Student: The target is a nuclear transport factor 2 family protein from Mycolicibacter.

Target sequence: MRAALRNYAEAKNRHDVEAILTAYSPDGRYQDPGVRQPIIGRPQLRTFYTAFFESVPDYRGEFDGMAFGEDTVVVWGRMTGTTHTDLLGLPVRPGSRFEVPVTFVCTFRGGQLISDVGYFDTRILHRQVGRQNR

Starting minibinder: SNEDKKMAETVEHLRKMAKSQFKNILAEVADVTEAQIRGVFVIVRKIIRLMIPDKYKKERDGLLAEVDEHEAEVLAEKRKLQ

A model of the two together, with the target as the first chain:
Amino acid sequence: MRAALRNYAEAKNRHDVEAILTAYSPDGRYQDPGVRQPIIGRPQLRTFYTAFFESVPDYRGEFDGMAFGEDTVVVWGRMTGTTHTDLLGLPVRPGSRFEVPVTFVCTFRGGQLISDVGYFDTRILHRQVGRQNR
Amino acid sequence: SNEDKKMAETVEHLRKMAKSQFKNILAEVADVTEAQIRGVFVIVRKIIRLMIPDKYKKERDGLLAEVDEHEAEVLAEKRKLQ
Repeated sequence: MRAALRNYAEAKNRHDVEAILTAYSPDGRYQDPGVRQPIIGRPQLRTFYTAFFESVPDYRGEFDGMAFGEDTVVVWGRMTGTTHTDLLGLPVRPGSRFEVPVTFVCTFRGGQLISDVGYFDTRILHRQVGRQNR
Repeated sequence: SNEDKKMAETVEHLRKMAKSQFKNILAEVADVTEAQIRGVFVIVRKIIRLMIPDKYKKERDGLLAEVDEHEAEVLAEKRKLQ
């Protein structure tokens, strides 16, 4: 589980969409509650991550710590980047930089990621990169 | 036991996670709503309950009580600014 998490996190920081998809199970899902509909399965995940890295070509997740359970790990830290197009359903000011706290809860089965739930406060993100009428 | 040692490590790392969330939201207290403050702690408790099973209820309840104290402190600070 520890190596699988590291490979997944590093793939995200390399923007390596195919490596990210390989980390997921075929029916794996990404969720960010209160932001968008869950993204389920590798085709939808490919579309999502491709668009995300095009919008945020300098995305990085930098993590302060993690806690391991039996099949679940929680990782917390900050996400950073510069947004160039509307981000995750949020109208943005193109070229605005964000640095927001994030927590990911990752669940594994058979060495594959079946669920990643991202928690971040959209109000903090909107303050940093949102349009003037926030 | 080995299981007990692993759980004690998990509890300590979750305590660090909870303290990190407390520090982060407290640093933002002037700029966030009470609803956002409560929402942060709902998520922290959800994670703690997910990762500490009923076998370790005593440890879980102790950590949840610490989170209750974190939330109360942040809300008190917010109300002073209003």

Tutor: Every structure and binding effect we discuss is predicted by computation, not measured.

Student: The first step is Asn24Leu in the binder's first helix, where asparagine grazes the target's Arg78 and Pro101. What happens?

Tutor: The variant is expected to be a far weaker binder and has no reliable placement on the target. This spot may need a polar side chain, though such faint contacts hardly explain the loss. The starting design remains our baseline, the best so far.

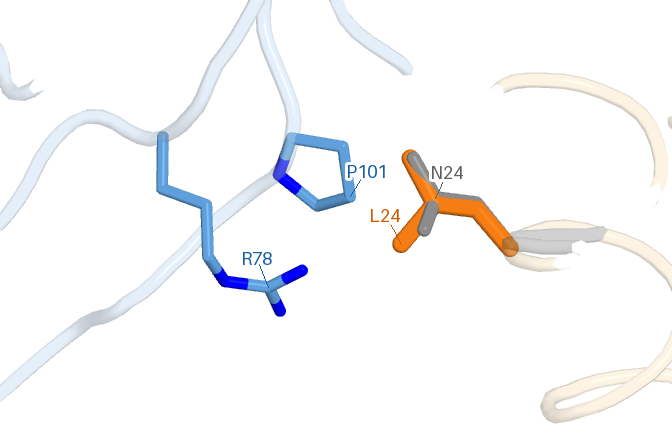
Asn24Leu laid onto the baseline's pose near target Arg78 and Pro101, with the old side chain gray, the new one orange and target residues blue. The close-ups each come from a single predicted structure, whose polar contacts are dashed; the text follows the consensus of the predictions, so the two can differ.

Student: What about Met51His in the second helix? Methionine rests against the target's Ala67, Phe68, Thr72 and Val74.

Tutor: That is predicted to impair binding severely, leaving the bound arrangement uncertain. A polar ring probably suits this largely hydrophobic patch poorly.

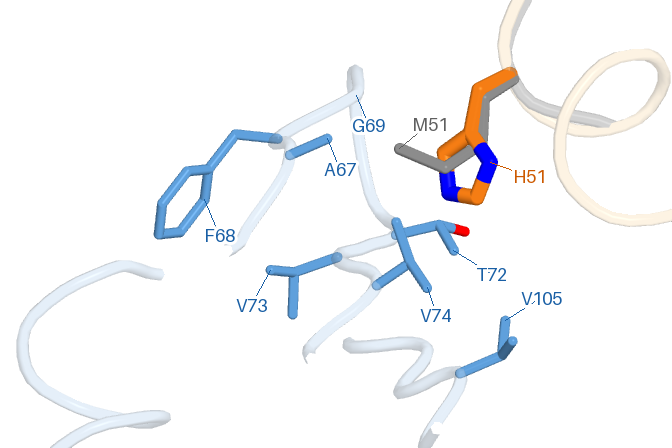
Met51His overlaid on the baseline's pose, with target Ala67, Phe68, Thr72 and Val74.

Student: Val32Met sits in a binder loop, where valine makes no lasting contact with the target. How does it fare?

Tutor: It is expected to help, and it joins the baseline. Met32 just brushes the target's Arg123. Its longer reach may matter, but so light a contact is a thin explanation.

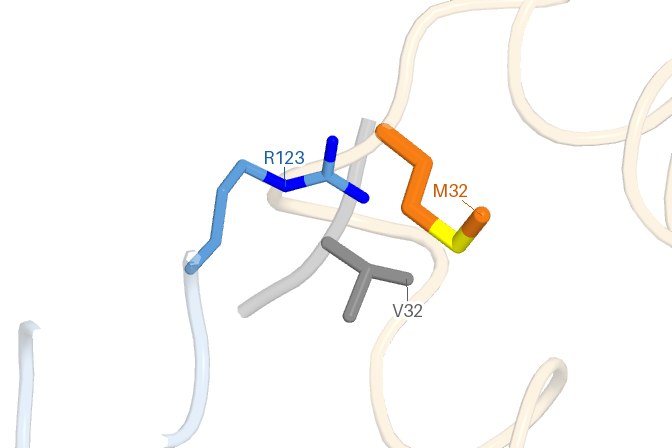
Val32Met beside target Arg123.

Student: And Met51Phe, replacing the methionine that lies on the target's Ala67, Phe68, Thr72 and Val74?

Tutor: This substitution is expected to hurt badly, and no convincing complex emerges. Since both a polar and a hydrophobic ring fare poorly, the patch seems to need methionine's slim, flexible shape.

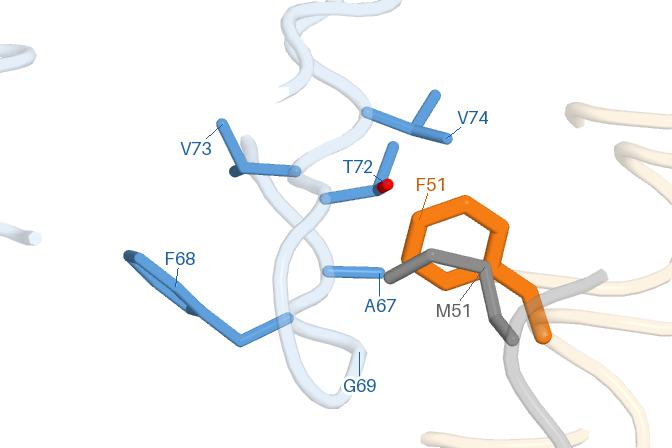
Met51Phe among target Ala67, Phe68, Thr72 and Val74.

Student: In the binder's first helix, Met17 leans on the target's Trp76. What does Met17Arg do?

Tutor: It is predicted to impair binding greatly, with no dependable docking position. The likely cost is burying a charge against a mostly nonpolar face of the target's strands.

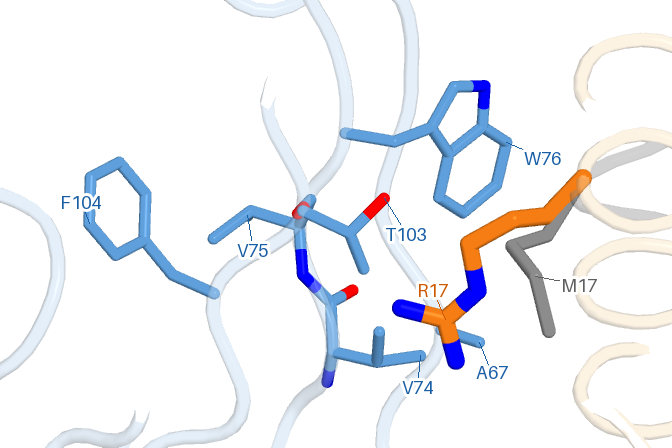
Met17Arg laid onto the baseline's pose, near target Val74, Trp76 and Thr103.

Student: How about Met17Tyr, at that same contact with the target's Trp76?

Tutor: This design is expected to be a much stronger binder and becomes the baseline. Tyr17 lies against the target's Val74, Trp76 and Thr103 and hydrogen bonds to Thr103, while the binder's Gln21 gives up its bond to that threonine. The broad ring probably covers this surface better than methionine does.

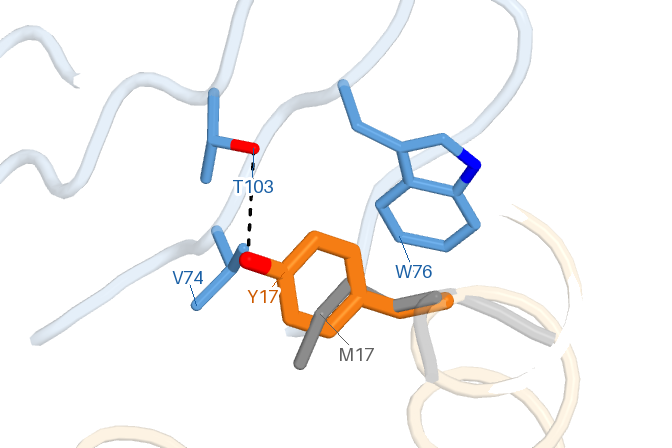
Met17Tyr with target Val74, Trp76 and Thr103.

Student: Tyr17Leu replaces that ring, with its packing and its bond to the target's Thr103. What follows?

Tutor: It is expected to hurt a great deal. Leucine still meets the target's Val74 and Trp76 but loses Thr103. The binder's Gln21 and Gln36 gain hydrogen bonds to the target's Thr103 and Arg123, respectively, which apparently cannot make up for the ring.

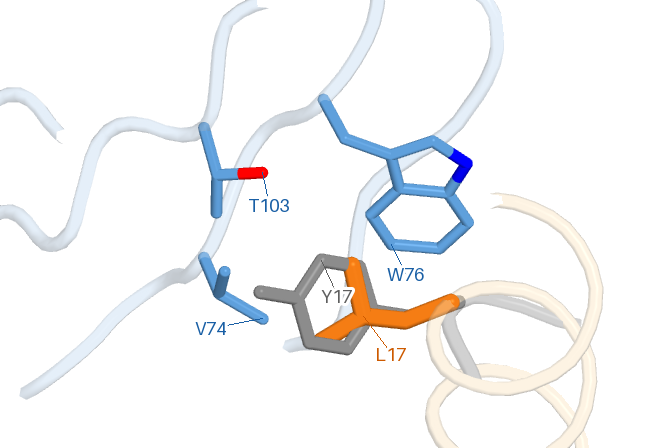
Tyr17Leu with target Val74, Trp76 and Thr103.

Student: And Tyr17Phe, which removes only the hydroxyl from the residue bonded to the target's Thr103?

Tutor: The result is expected to be a weaker binder, though the drop is smaller than with leucine. Phenylalanine keeps the packing against the target's Val74, Trp76 and Thr103, and the binder's Gln21 takes back the hydrogen bond. This suggests that the ring does much of the work and the hydroxyl adds something in this design. Tyrosine stays.

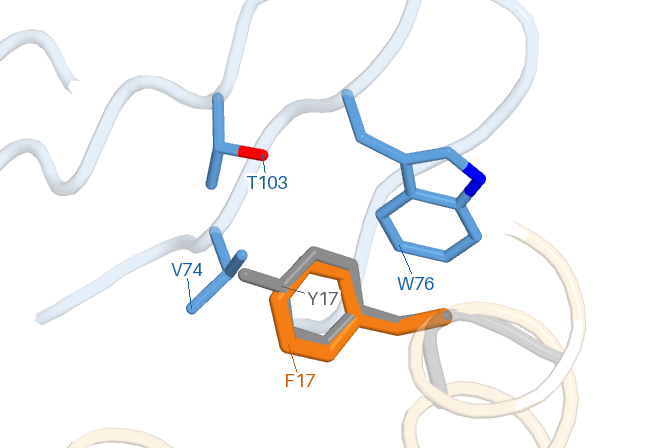
Tyr17Phe with target Val74, Trp76 and Thr103.

Student: One helical turn away, the binder's His13 touches the target's Ala67. What comes of His13Asp?

Tutor: It is predicted to improve binding, so the baseline now carries Asp13, Tyr17 and Met32. Aspartate touches the same alanine, and the contacts do not explain the gain. Its smaller size or negative charge might contribute.

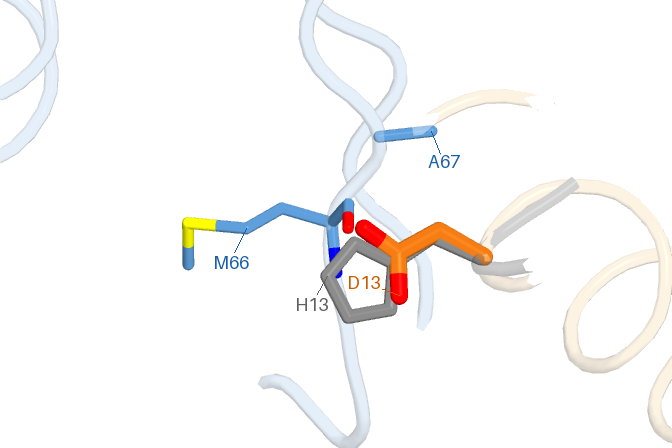
His13Asp beside target Met66 and Ala67.

Student: Its neighbor Leu14 also sits against the target's Ala67. What about Leu14Ala?

Tutor: That variant is expected to be a much weaker binder. Ala14 has no stable contact with the target, and the binder's Met51 loses its hold on the target's Phe68 and Thr72. Leucine's bulk may both fill the interface and brace the packing of the second helix.

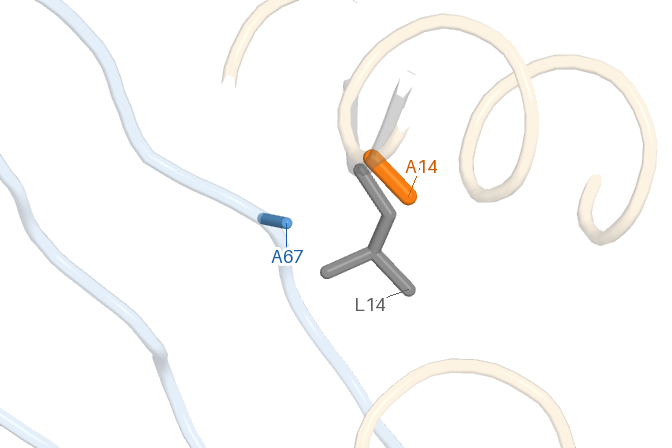
Leu14Ala next to target Ala67.

Student: Lys16Ala changes a first-helix residue that only skims the target's Trp76 in this baseline. What is the prediction?

Tutor: It is expected neither to help nor to hurt, so lysine stays. Alanine skims the same tryptophan, which suggests that the long, charged side chain adds little here.

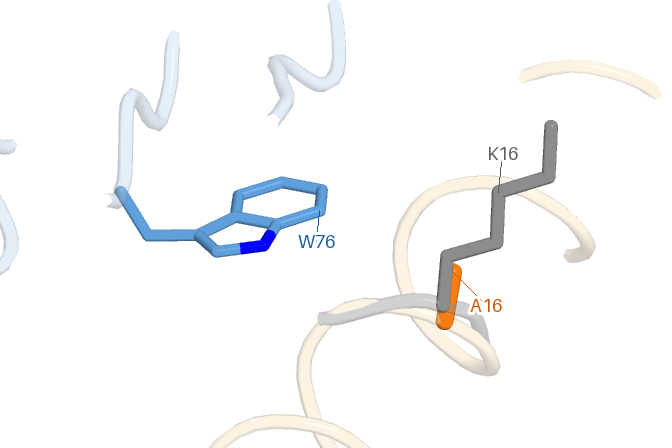
Lys16Ala near target Trp76.

Student: In the binder's second helix, Ile47 nestles against the target's Val74, Val105 and Tyr119. How does Ile47Asp do?

Tutor: It is predicted to impair binding sharply. Of those partners, aspartate keeps only Val74. The binder's first helix also changes its contacts: Lys16 settles on the target's Trp76, Tyr17 meets the target's Val74, and the bond to the target's Thr103 passes from Tyr17 to Gln21. A short, charged side chain probably leaves this hydrophobic patch underfilled and pays heavily for shedding water.

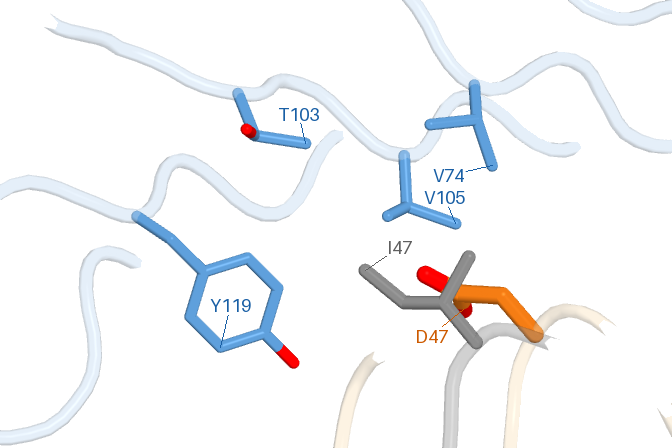
Ile47Asp with target Val74, Thr103, Val105 and Tyr119.

Student: The next step is Tyr17Phe again, now with Asp13 in the binder. Tyrosine here lies on the target's Trp76 and Thr103 and bonds to the latter. What happens?

Tutor: Predicted binding is about unchanged, and the baseline keeps tyrosine. Phenylalanine contacts the target's Val74, Trp76 and Thr103 without the hydrogen bond. Taken together, the two comparisons suggest that the hydroxyl's value is modest or depends on the surrounding design.

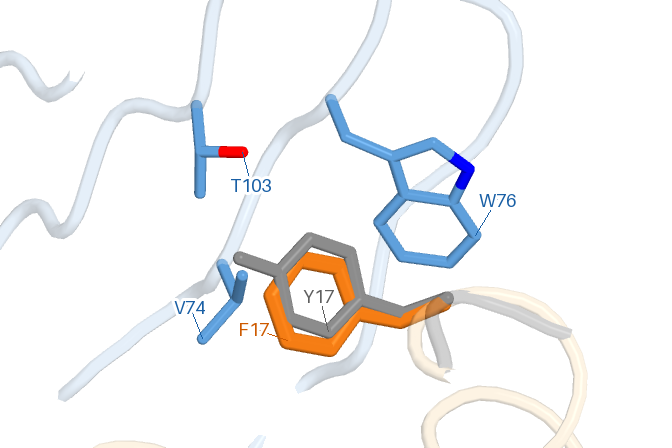
Tyr17Phe against target Val74, Trp76 and Thr103.

Student: What of Ser20Met, where the first helix's serine has only glancing contact with the target's Trp76?

Tutor: The variant is expected to bind about as well as the baseline and is not carried forward. Methionine does settle against the tryptophan, but the cost of ordering a flexible side chain may cancel the benefit.

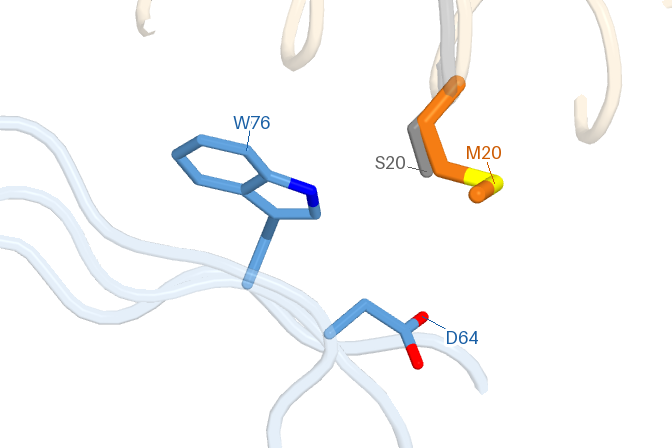
Ser20Met near target Asp64 and Trp76.

Student: Further along that helix, Glu28 forms salt bridges with the target's Arg123 and Arg127 and touches its Ile124. And Glu28Leu?

Tutor: That is expected to hurt. Leucine contacts the target's Pro101 instead, and the binder's Met51 loses touch with the target's Ala67. The new hydrophobic contact seems a poor trade for pairing a negative charge with the arginines.

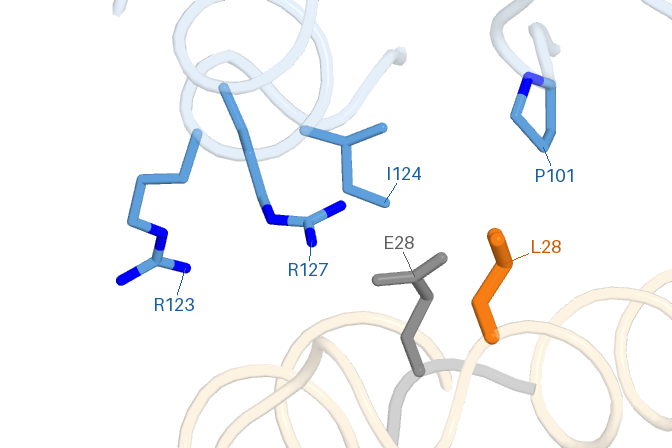
Glu28Leu with target Pro101, Arg123, Ile124 and Arg127.

Student: Lys46Val is in the binder's second helix, where lysine lightly brushes the target's Tyr119. How does it compare?

Tutor: It is predicted to impair binding. Valine makes no persistent target contact, and the binder's Met51 again comes away from the target's Ala67. Valine branches close to the backbone and is less suited to helices, so the effect may be indirect.

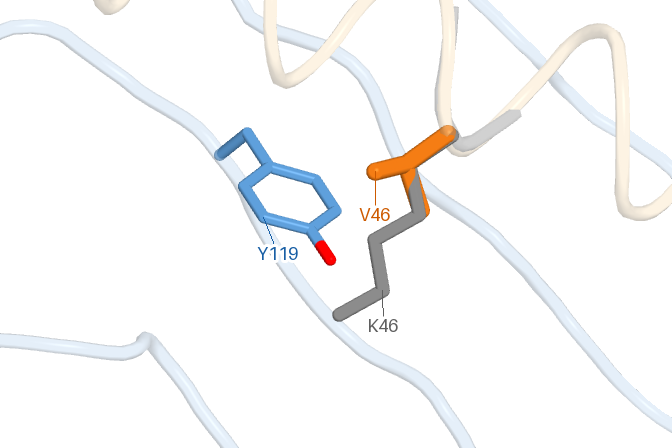
Lys46Val beside target Tyr119.

Student: What about Tyr17Arg, replacing the ring that rests on the target's Trp76 and bonds to its Thr103?

Tutor: This is expected to be a far weaker binder, with no trustworthy placement on the target. As with Met17Arg, a charge appears poorly tolerated on this surface.

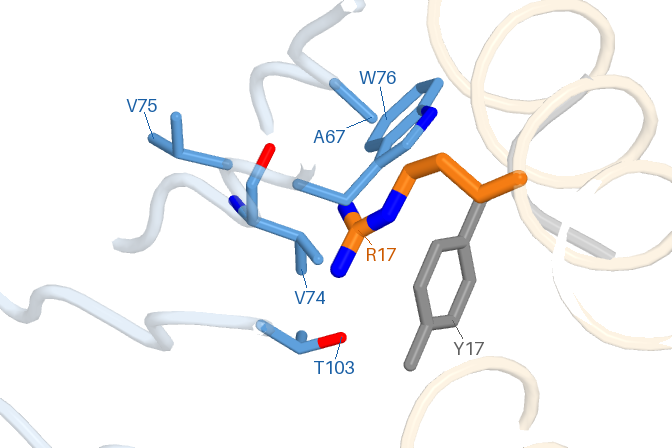
Tyr17Arg overlaid on the baseline's pose, near target Val74, Trp76 and Thr103.

Student: Which design comes out best overall?

Tutor: The one carrying His13Asp, Met17Tyr and Val32Met. It is expected to be a much stronger binder than the start, and its interface is predicted with confidence.

Its sequence: SNEDKKMAETVEDLRKYAKSQFKNILAEVADMTEAQIRGVFVIVRKIIRLMIPDKYKKERDGLLAEVDEHEAEVLAEKRKLQ

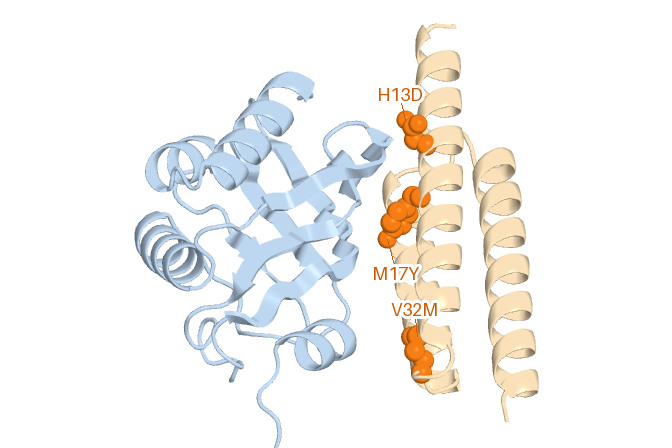
The whole final complex, with the target pale blue, the binder pale orange and the side chains that differ from the start as orange spheres.

Student: So what does this target want from a binder?

Tutor: The predictions favor well-fitted hydrophobic side chains across the target's strands. Binder position 17 does best with an aromatic ring over the target's Trp76 and Thr103, with tyrosine matching or beating phenylalanine. The binder's Ile47 covers the target's Val74, Val105 and Tyr119, while its bulky Leu14 and flexible Met51 cover the area around the target's Ala67. The binder's Thr10 bonds to the backbone of the target's Phe68, and its Ile43 rests on the target's Tyr119, though no substitution tests either.

Facing the target's helical Arg123 and Arg127, the predictions favor negative charge, supplied by the binder's Glu28, with the untested Asp31 also pairing with Arg127. They also prefer Asp13, Asn24, Met32 and Lys46 in the binder, for less clear reasons, while positions 16 and 20 tolerate the changes tried. On the binder, they argue against arginine or leucine at 17, aspartate at 47, rings at 51, shrinking Leu14 and trading away the charge of Glu28.